# Fitting a nanobody to a bacterial DUF2262 protein

A tryptophan sits just short of the C-terminus of our target, a bacterial DUF2262 domain-containing protein. It belongs to a binding site made mostly of β-strands, where aromatic side chains mix with acidic ones. The binder is a nanobody, numbered sequentially along its chain. Every structure and outcome here is computed, and no binding has been measured.

Target sequence: MSNIIYNEHEEAYELPYKLWDGMTTVRFYTENEETIIKNLSDIAVKLARLDGGRNTLAAMLIDDGFYEGGNADALAKGMKLRNVYVDIDDEETVVCFETGTEDGYMEGFVHVELFGELFEITGWAD

Starting nanobody: EVQLQASGGGLVQAGGSLRLSCAASRSMESFYLSGWYRQAPGKQRELVASISSGGSTYYPDSVKGRFAISRDNAENTVYLQMNSLKPEDTAVYYCNTALTSRNRFWGQGTQVTVSS

The predicted pose of the binder on its target:
Amino acid sequence: MSNIIYNEHEEAYELPYKLWDGMTTVRFYTENEETIIKNLSDIAVKLARLDGGRNTLAAMLIDDGFYEGGNADALAKGMKLRNVYVDIDDEETVVCFETGTEDGYMEGFVHVELFGELFEITGWAD
Amino acid sequence: EVQLQASGGGLVQAGGSLRLSCAASRSMESFYLSGWYRQAPGKQRELVASISSGGSTYYPDSVKGRFAISRDNAENTVYLQMNSLKPEDTAVYYCNTALTSRNRFWGQGTQVTVSS
């Protein structure tokens, strides 16, 4: 069973979730848990899409010039998730996260959003 | 809580320029990422420019070379300079900003209309 837990230090609700073969803390910056529960079906769909989208995202990073190696499979294996959170606004959910490599294949991490059905790279993470 | 006020939109002929402004209600020095997005009727919202706290900028290919984002921390304002405007740039433009690893805040939209 999965549980949503409020973390007072982070001022966020947290959900442990398996993404890219690892456990990730997904955060929600909402006023109450009810907002999360109300949108839970859409959140679950988008987290599943993130989990299944690793190789697609690697190809996008290559196409947009964030990685010049040209091997999407190798990039995907090295990619990590960082700072995964869900932004909920008026029945609209956006899964926001950072991805990149720690071993220098990419110059750094990038911000990505999953707003509709497609990933959108939204900038460099410092 | 942060409030953002976007302004500077309007009607312009193709090839023209506009400068959008996004004024924040508090200091921009704590902001992690600021950006401009646009949404045309019947289309999904898309990013057109972002700037990180360290000053790194990003543009999708559709606007690269034509749009420039900048930030003035003293005025708590993020700017979008839009040059060589095309009819396909017509949209409502929104600014947003994010605190480090937390929430994003959105401004109200400003309409940009580019006539042929």
């Amino acid at each position: 069973m999965s549980n949503i837990i409020y973390n007072e230090h982070e001022e966020a609700y947290e959900l442990p979730y398996k993404l890219w073969d690892g456990m990730t803390t997904v955060r929600f910056y909402t006023e109450n848990e009810e907002t999360i529960i109300k949108n839970l079906s859409d959140i679950a769909v988008k987290l599943a899409r993130l989990d299944g989208g690793r190789n697609t995202l690697a190809a996008m990073l290559i196409d947009d010039g964030f990685y010049e190696g040209g091997n999407a499979d190798a990039l995907a294996k090295g990619m990590k998730l960082r700072n995964v959170y869900v932004d909920i606004d008026d029945e609209e959910t956006v899964v926001c996260f950072e991805t990149g490599t720690e071993d220098g294949y990419m110059e750094g991490f990038v911000h990505v959003e999953l707003f509709g059905e497609l990933f959108e790279i939204t900038g460099w993470a410092d | 809580e942060v409030q953002l006020q976007a302004s500077g939109g309007g009607l312009v002929q193709a090839g023209g320029s506009l400068r959008l402004s996004c004024a924040a209600s508090r200091s921009m020095e704590s902001f992690y990422l600021s950006g401009w997005y646009r949404q045309a009727p019947g289309k999904q919202r898309e990013l057109v420019a972002s700037i990180s706290s360290g000053g790194s900028t990003y543009y999708p290919d559709s606007v690269k070379g034509r749009f420039a984002i900048s930030r003035d921390n003293a005025e708590n304002t993020v700017y979008l300079q839009m040059n060589s405007l095309k009819p396909e740039d017509t949209a409502v433009y929104y600014c947003n900003t994010a605190l480090t690893s937390r929430n994003r805040f959105w401004g109200q939209g400003t309409q940009v209309t580019v006539s042929s």

Each step applies a few substitutions to the running best, which is initially the starting nanobody.

## Around the target's C-terminal strand

Step 1 is L33A/S53G, and predicted affinity falls sharply. In the starting design, the binder's CDR1 residue Leu33 rests against target His111, while Ser53 in CDR2 hydrogen-bonds to target Asp126 through both side chain and backbone. The variant cannot be placed reliably. Shortening the leucine and removing the hydroxyl could each weaken the fit.

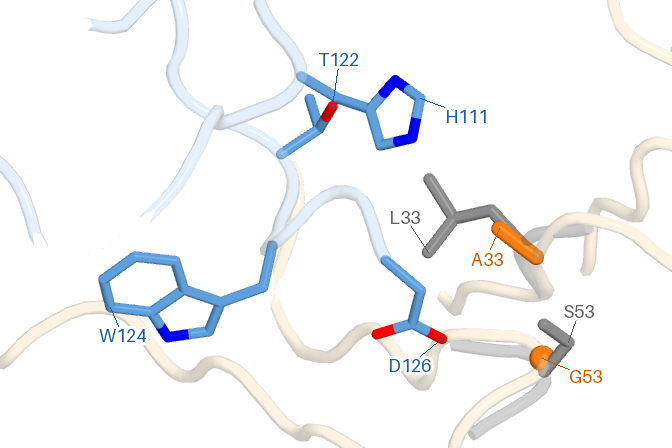
L33A/S53G laid onto the earlier pose near target His111 and Asp126, with old side chains gray, new ones orange and target residues blue. Here and below, any dashes link polar atoms that lie close in one sampled model; the text follows the consensus of the predictions, so the two can differ.

Step 2, S50H/R102H, is expected to reduce affinity greatly. The binder's Ser50 in CDR2 had hydrogen-bonded to the backbone of target Thr122, and Arg102 in CDR3 had paired with target Glu11 while touching Tyr29. No dependable pose emerges. Histidine may be too bulky for the first role, and too short and weakly charged for the second.

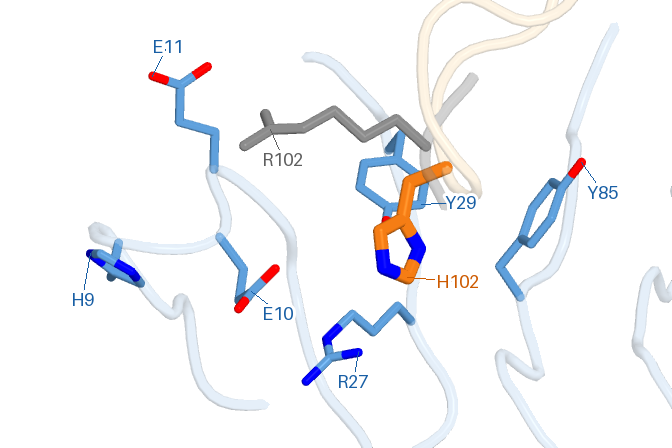
R102H laid onto the earlier pose, near target Glu11 and Tyr29.

With S52N/R102V in step 3, predicted affinity rises substantially, giving a new running best. In CDR2, Ser52 had bonded to target Asp126, whereas Asn52 bonds to the backbone of Trp124. Val102 gives up the salt bridge to target Glu11 but touches Asn83 and Tyr85 as well as Tyr29. Elsewhere, binder Tyr58 gains a hydrogen bond to target Asp64, and binder Ser53 and Gly54 lose their backbone bonds to Asp126. Either the amide's bond to the strand or the valine's wider contact could explain the gain.

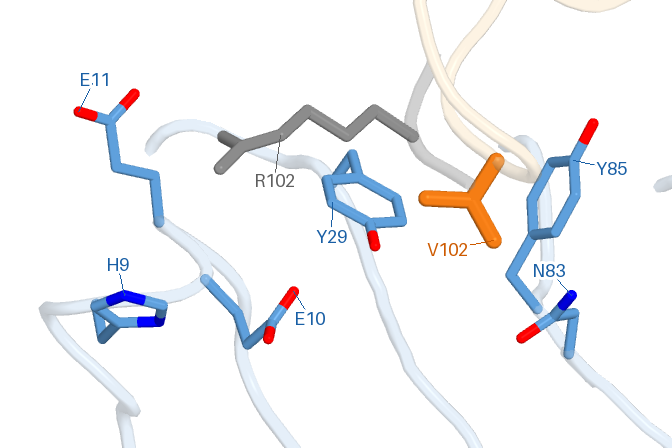
R102V among target Glu11, Tyr29, Asn83 and Tyr85.

## CDR3 and the target's tyrosines

Step 4 brings T100E/N103R, which is expected to enhance affinity and is carried forward. Both positions are in CDR3, and neither Thr100 nor Glu100 makes a lasting contact. Arg103 stays against target Tyr29, as the asparagine did, and adds a salt bridge to Glu11. A positive charge plausibly suits this acidic patch, though the glutamate may help indirectly.

Other hydrogen bonds shift too. Binder Tyr32 gains one to target Arg82, and the Val102 backbone and Arg104 both bond to target Tyr85. Those from binder Tyr58 to target Asp64 and binder Ser101 to target Asn83 disappear.

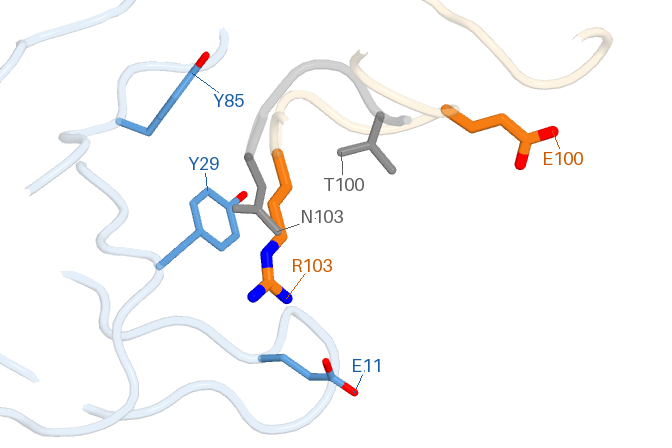
T100E/N103R with target Glu11, Tyr29 and Tyr85.

## Acidic side chains and exposed backbone

For step 5, N52E/R104L, predicted affinity drops steeply. In the running best, binder Asn52 bonds to the backbone of target Trp124 and Asp126, and Arg104 forms salt bridges with target Asp87 and Glu113 alongside its bond to Tyr85. The variant has no trustworthy pose. Leucine can make none of those polar contacts, and glutamate would bring negative charge to an already acidic chain end.

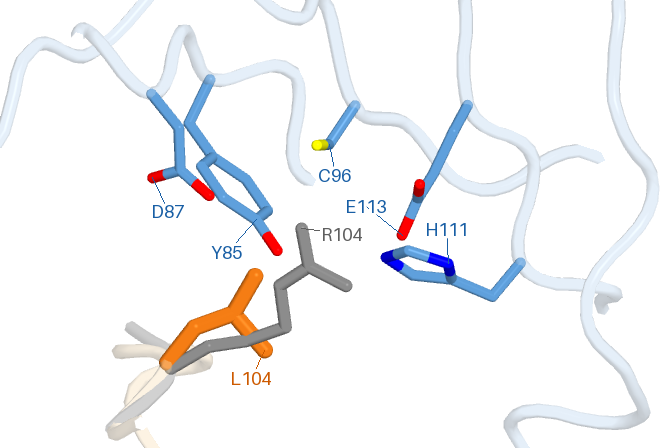
R104L laid onto the earlier pose, near target Tyr85, Asp87 and Glu113.

Y32L/N52R, in step 6, also brings a large fall in predicted affinity. The binder's Tyr32 in CDR1 had hydrogen-bonded to target Arg82 and Glu98 and lain against Glu98 and Ala125. Leucine lacks both its ring and its hydroxyl, while arginine may be too long to replace Asn52 against the target backbone. Without a reliable pose, these remain inferences.

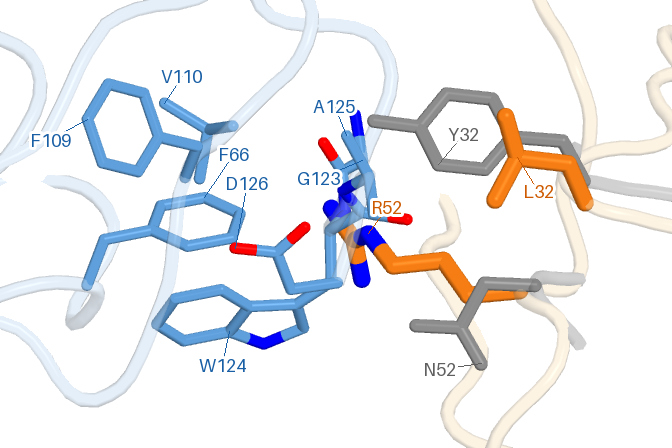
Y32L/N52R laid onto the earlier pose, near target Trp124, Ala125 and Asp126.

Step 7 combines N52S/S53G/R104E and is expected to weaken binding severely, with no convincing placement on the target. Binder Ser53 has no steady contact left to lose, and serine at 52 was compatible with the starting pose. That casts suspicion on Glu104, whose negative charge would face target Asp87 and Glu113 where arginine had paired with them.

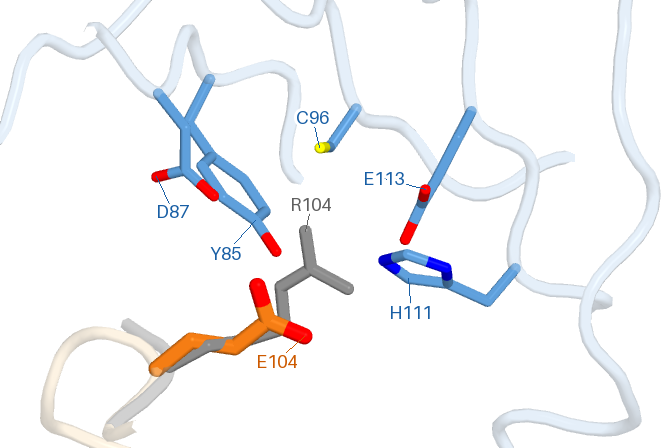
R104E laid onto the earlier pose, facing target Asp87 and Glu113.

## The middle of the sheet

In step 8, V102Y/R104K, predicted affinity falls. Binder Tyr102 still touches target Asn83 and Tyr85 and adds hydrogen bonds to Asn83 and Glu98, but lacks the valine's Tyr29 contact and backbone bond to Tyr85. Lys104 pairs only with target Glu113, suggesting that a single amino group cannot span as many partners as arginine's guanidinium. Binder Tyr32 also loses its bond to target Arg82 and its packing against Glu98, and binder Arg103 parts from target Glu11.

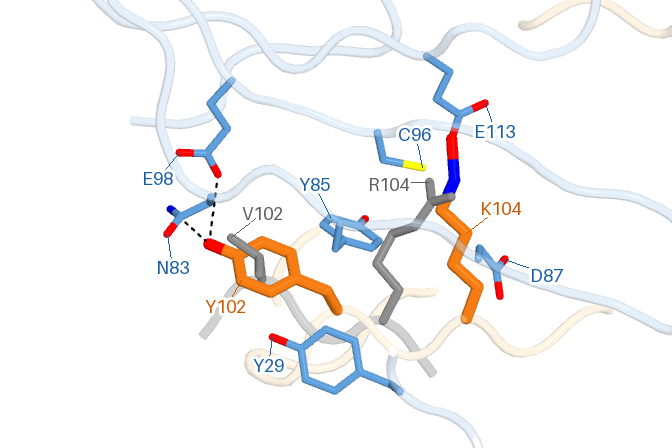
V102Y/R104K with target Asn83, Tyr85, Asp87, Glu98 and Glu113.

Step 9 tries N52V/V102G, and predicted affinity plunges. Valine's side chain cannot make the hydrogen bonds that binder Asn52 offers the target backbone. Glycine at 102 removes the side chain lying against target Tyr29, Asn83 and Tyr85, and may loosen CDR3. The pose is too uncertain to tell which matters more.

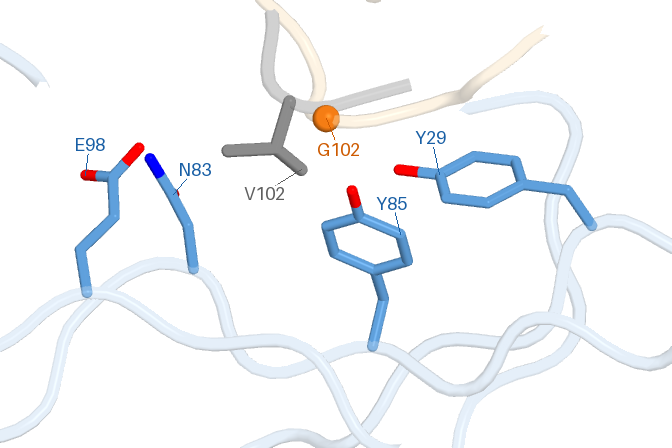
V102G beside target Tyr29, Asn83 and Tyr85.

Y32F/R104S, step 10, is expected to reduce affinity drastically, and the complex is again unresolved. Phenylalanine keeps the binder's ring but drops the hydroxyl that bonded to target Arg82 and Glu98. Serine at 104 is short and neutral, so it cannot form the salt bridges to target Asp87 and Glu113.

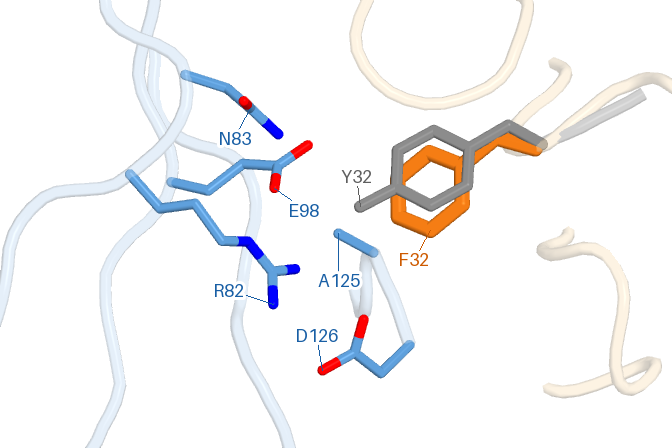
Y32F laid onto the earlier pose, near target Arg82, Glu98 and Ala125.

## Aromatic contacts in CDR1 and CDR2

Step 11 makes Y32F/Y58F/V102R, and predicted affinity rises, so this becomes the running best. Binder Phe32 loses the tyrosine's hydrogen bonds but stays against target Glu98 and Ala125. Phe58 keeps the tyrosine's contacts with target Phe66, Thr122 and Gly123 and adds Ile121, a largely nonpolar patch. Arg102 returns in a different role from the start: it touches target Asn83 and Tyr85, as valine did, and forms a salt bridge with Glu98, despite the like charge of target Arg82 nearby.

The binder's Ser101 backbone gains a bond to target Tyr29. Meanwhile, binder Arg45 and Arg103 lose their salt bridges to target Glu113 and Glu11 respectively, and Arg104 its hydrogen bond to Tyr85. No single substitution can take the credit, but with Phe32 tolerated here, R104S looks the likelier cause of the previous step's fall.

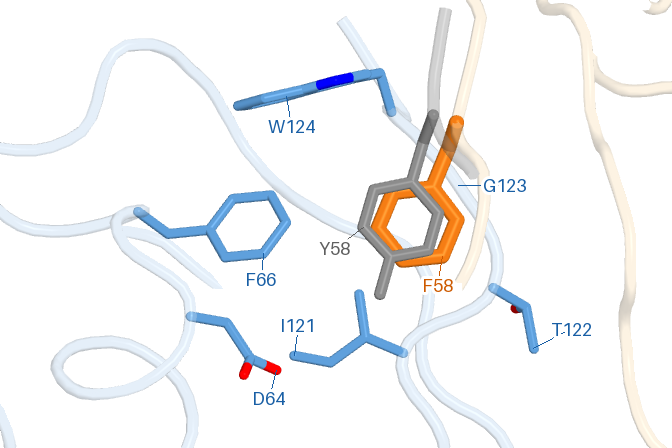
Y58F against target Phe66, Ile121, Thr122 and Gly123.

In step 12, F32H/L33N lowers predicted affinity by a wide margin. His32 leaves the phenylalanine's place against target Glu98 and Ala125 and only grazes Asp126, while Asn33 touches target His111 as leucine did. Binder Asn52 loses its bond to the Asp126 backbone, and binder Arg102 and Arg104 lift off target Tyr85. The more polar CDR1 may seat the whole interface less well.

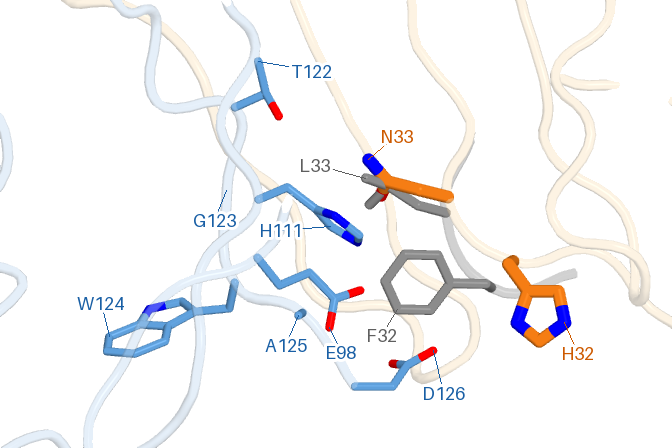
F32H/L33N near target Glu98, His111, Ala125 and Asp126.

Step 13, F32P/S101D, is expected to cut affinity heavily. Pro32 merely brushes target His111 and Asp126, while Asp101 preserves the serine's backbone bond to target Tyr29. Binder Asn52 and Ser53 make new contacts with Asp126, but Asn52 loses that residue's backbone, and framework Arg45 leaves target Phe115. The missing aromatic ring is a plausible cause, although an added negative charge may also suit this acidic target poorly.

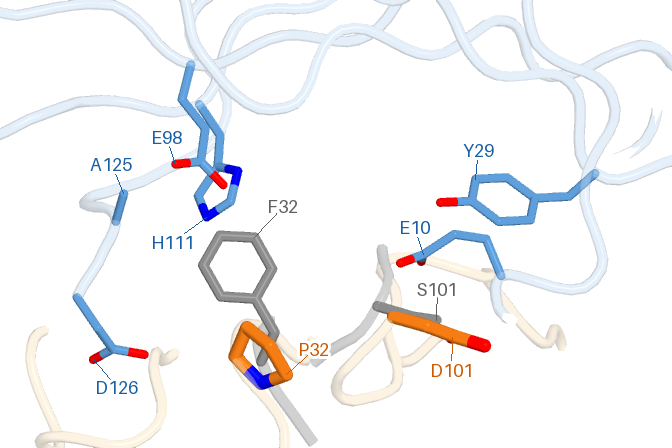
F32P/S101D with target Tyr29, Glu98, His111 and Asp126.

## Around target Glu98 and Trp124

Predicted affinity falls far with T57E/R102K in step 14. In CDR2, Glu57 makes only glancing contact with target Trp124, just as threonine did. Lys102 touches target Tyr29, Asn83 and Tyr85 but misses the arginine's salt bridge to Glu98. Binder Phe32 shifts from target Ala125 to His111, and the binder's Arg45 and Asn52 lose Phe115 and the Asp126 backbone respectively. The lost bridge may contribute, but Val102 managed without it, so the contacts do not fully explain a drop this large.

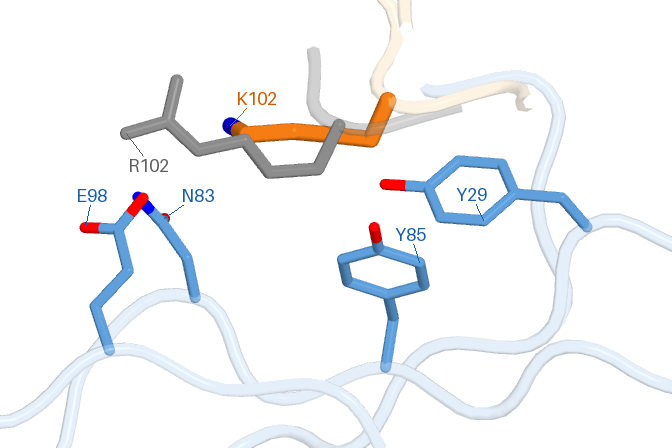
R102K near target Tyr29, Asn83, Tyr85 and Glu98.

Step 15, N52Y/S56Y, is expected to reduce affinity sharply and yields no credible pose. Binder Asn52 had bonded to the target backbone, and Ser56 had nestled against target Trp124. Two large rings probably crowd a space where compact side chains fit.

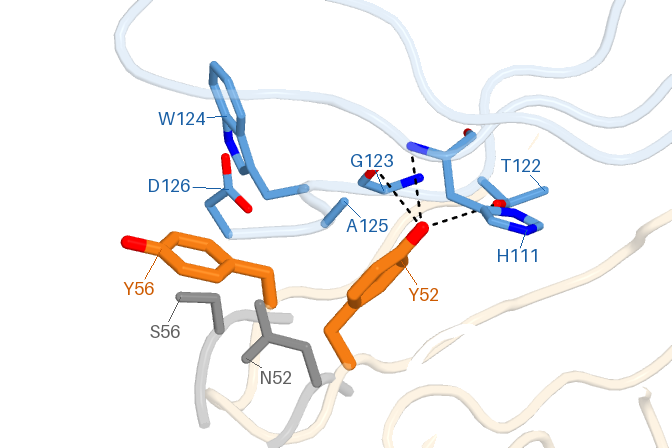
N52Y/S56Y laid onto the earlier pose, along target Gly123, Trp124, Ala125 and Asp126.

## The whole interface

The overall best is the design from step 11, which differs from the start by Y32F/S52N/Y58F/T100E/N103R. Its interface is modelled with confidence, and its predicted affinity is far higher than the starting nanobody's.

Final nanobody: EVQLQASGGGLVQAGGSLRLSCAASRSMESFFLSGWYRQAPGKQRELVASINSGGSTFYPDSVKGRFAISRDNAENTVYLQMNSLKPEDTAVYYCNTALESRRRFWGQGTQVTVSS

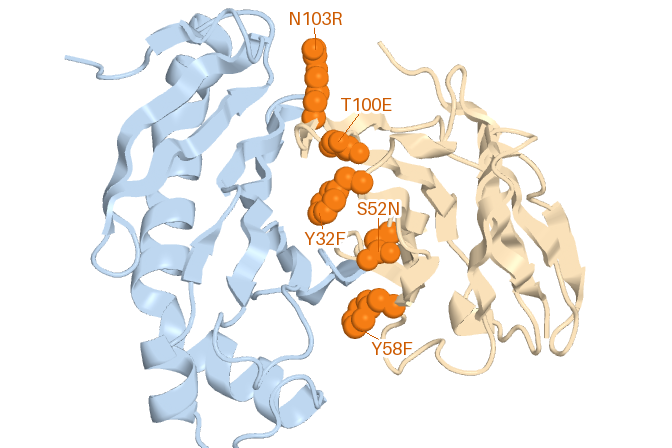
The final complex, with the target pale blue, the binder pale orange and side chains that differ from the start as orange spheres.

Although no substitution was tested alone, the predictions favor a clear pattern. Along the target's C-terminal strand, they favor compact polar residues: binder Ser50 and Asn52 bonding to the backbone, and Ser56 beside Trp124. Around these sit nonpolar contacts, with binder Phe32 against target Glu98 and Ala125, Leu33 against His111, and Phe58 by Phe66 and Ile121. The unaltered framework contributes too, through binder Tyr37 at target Glu113, Leu47 at Glu120 and Thr122, and Gln44 and Arg45 at Phe115.

In CDR3, the predictions favor arginine at 104 to span target Asp87 and Glu113, arginine at 103 beside Tyr29, and arginine or valine at 102 against Asn83 and Tyr85. They argue against replacing Arg104, even with lysine, against large, charged or nonpolar residues at 52, and against giving up phenylalanine or tyrosine at 32.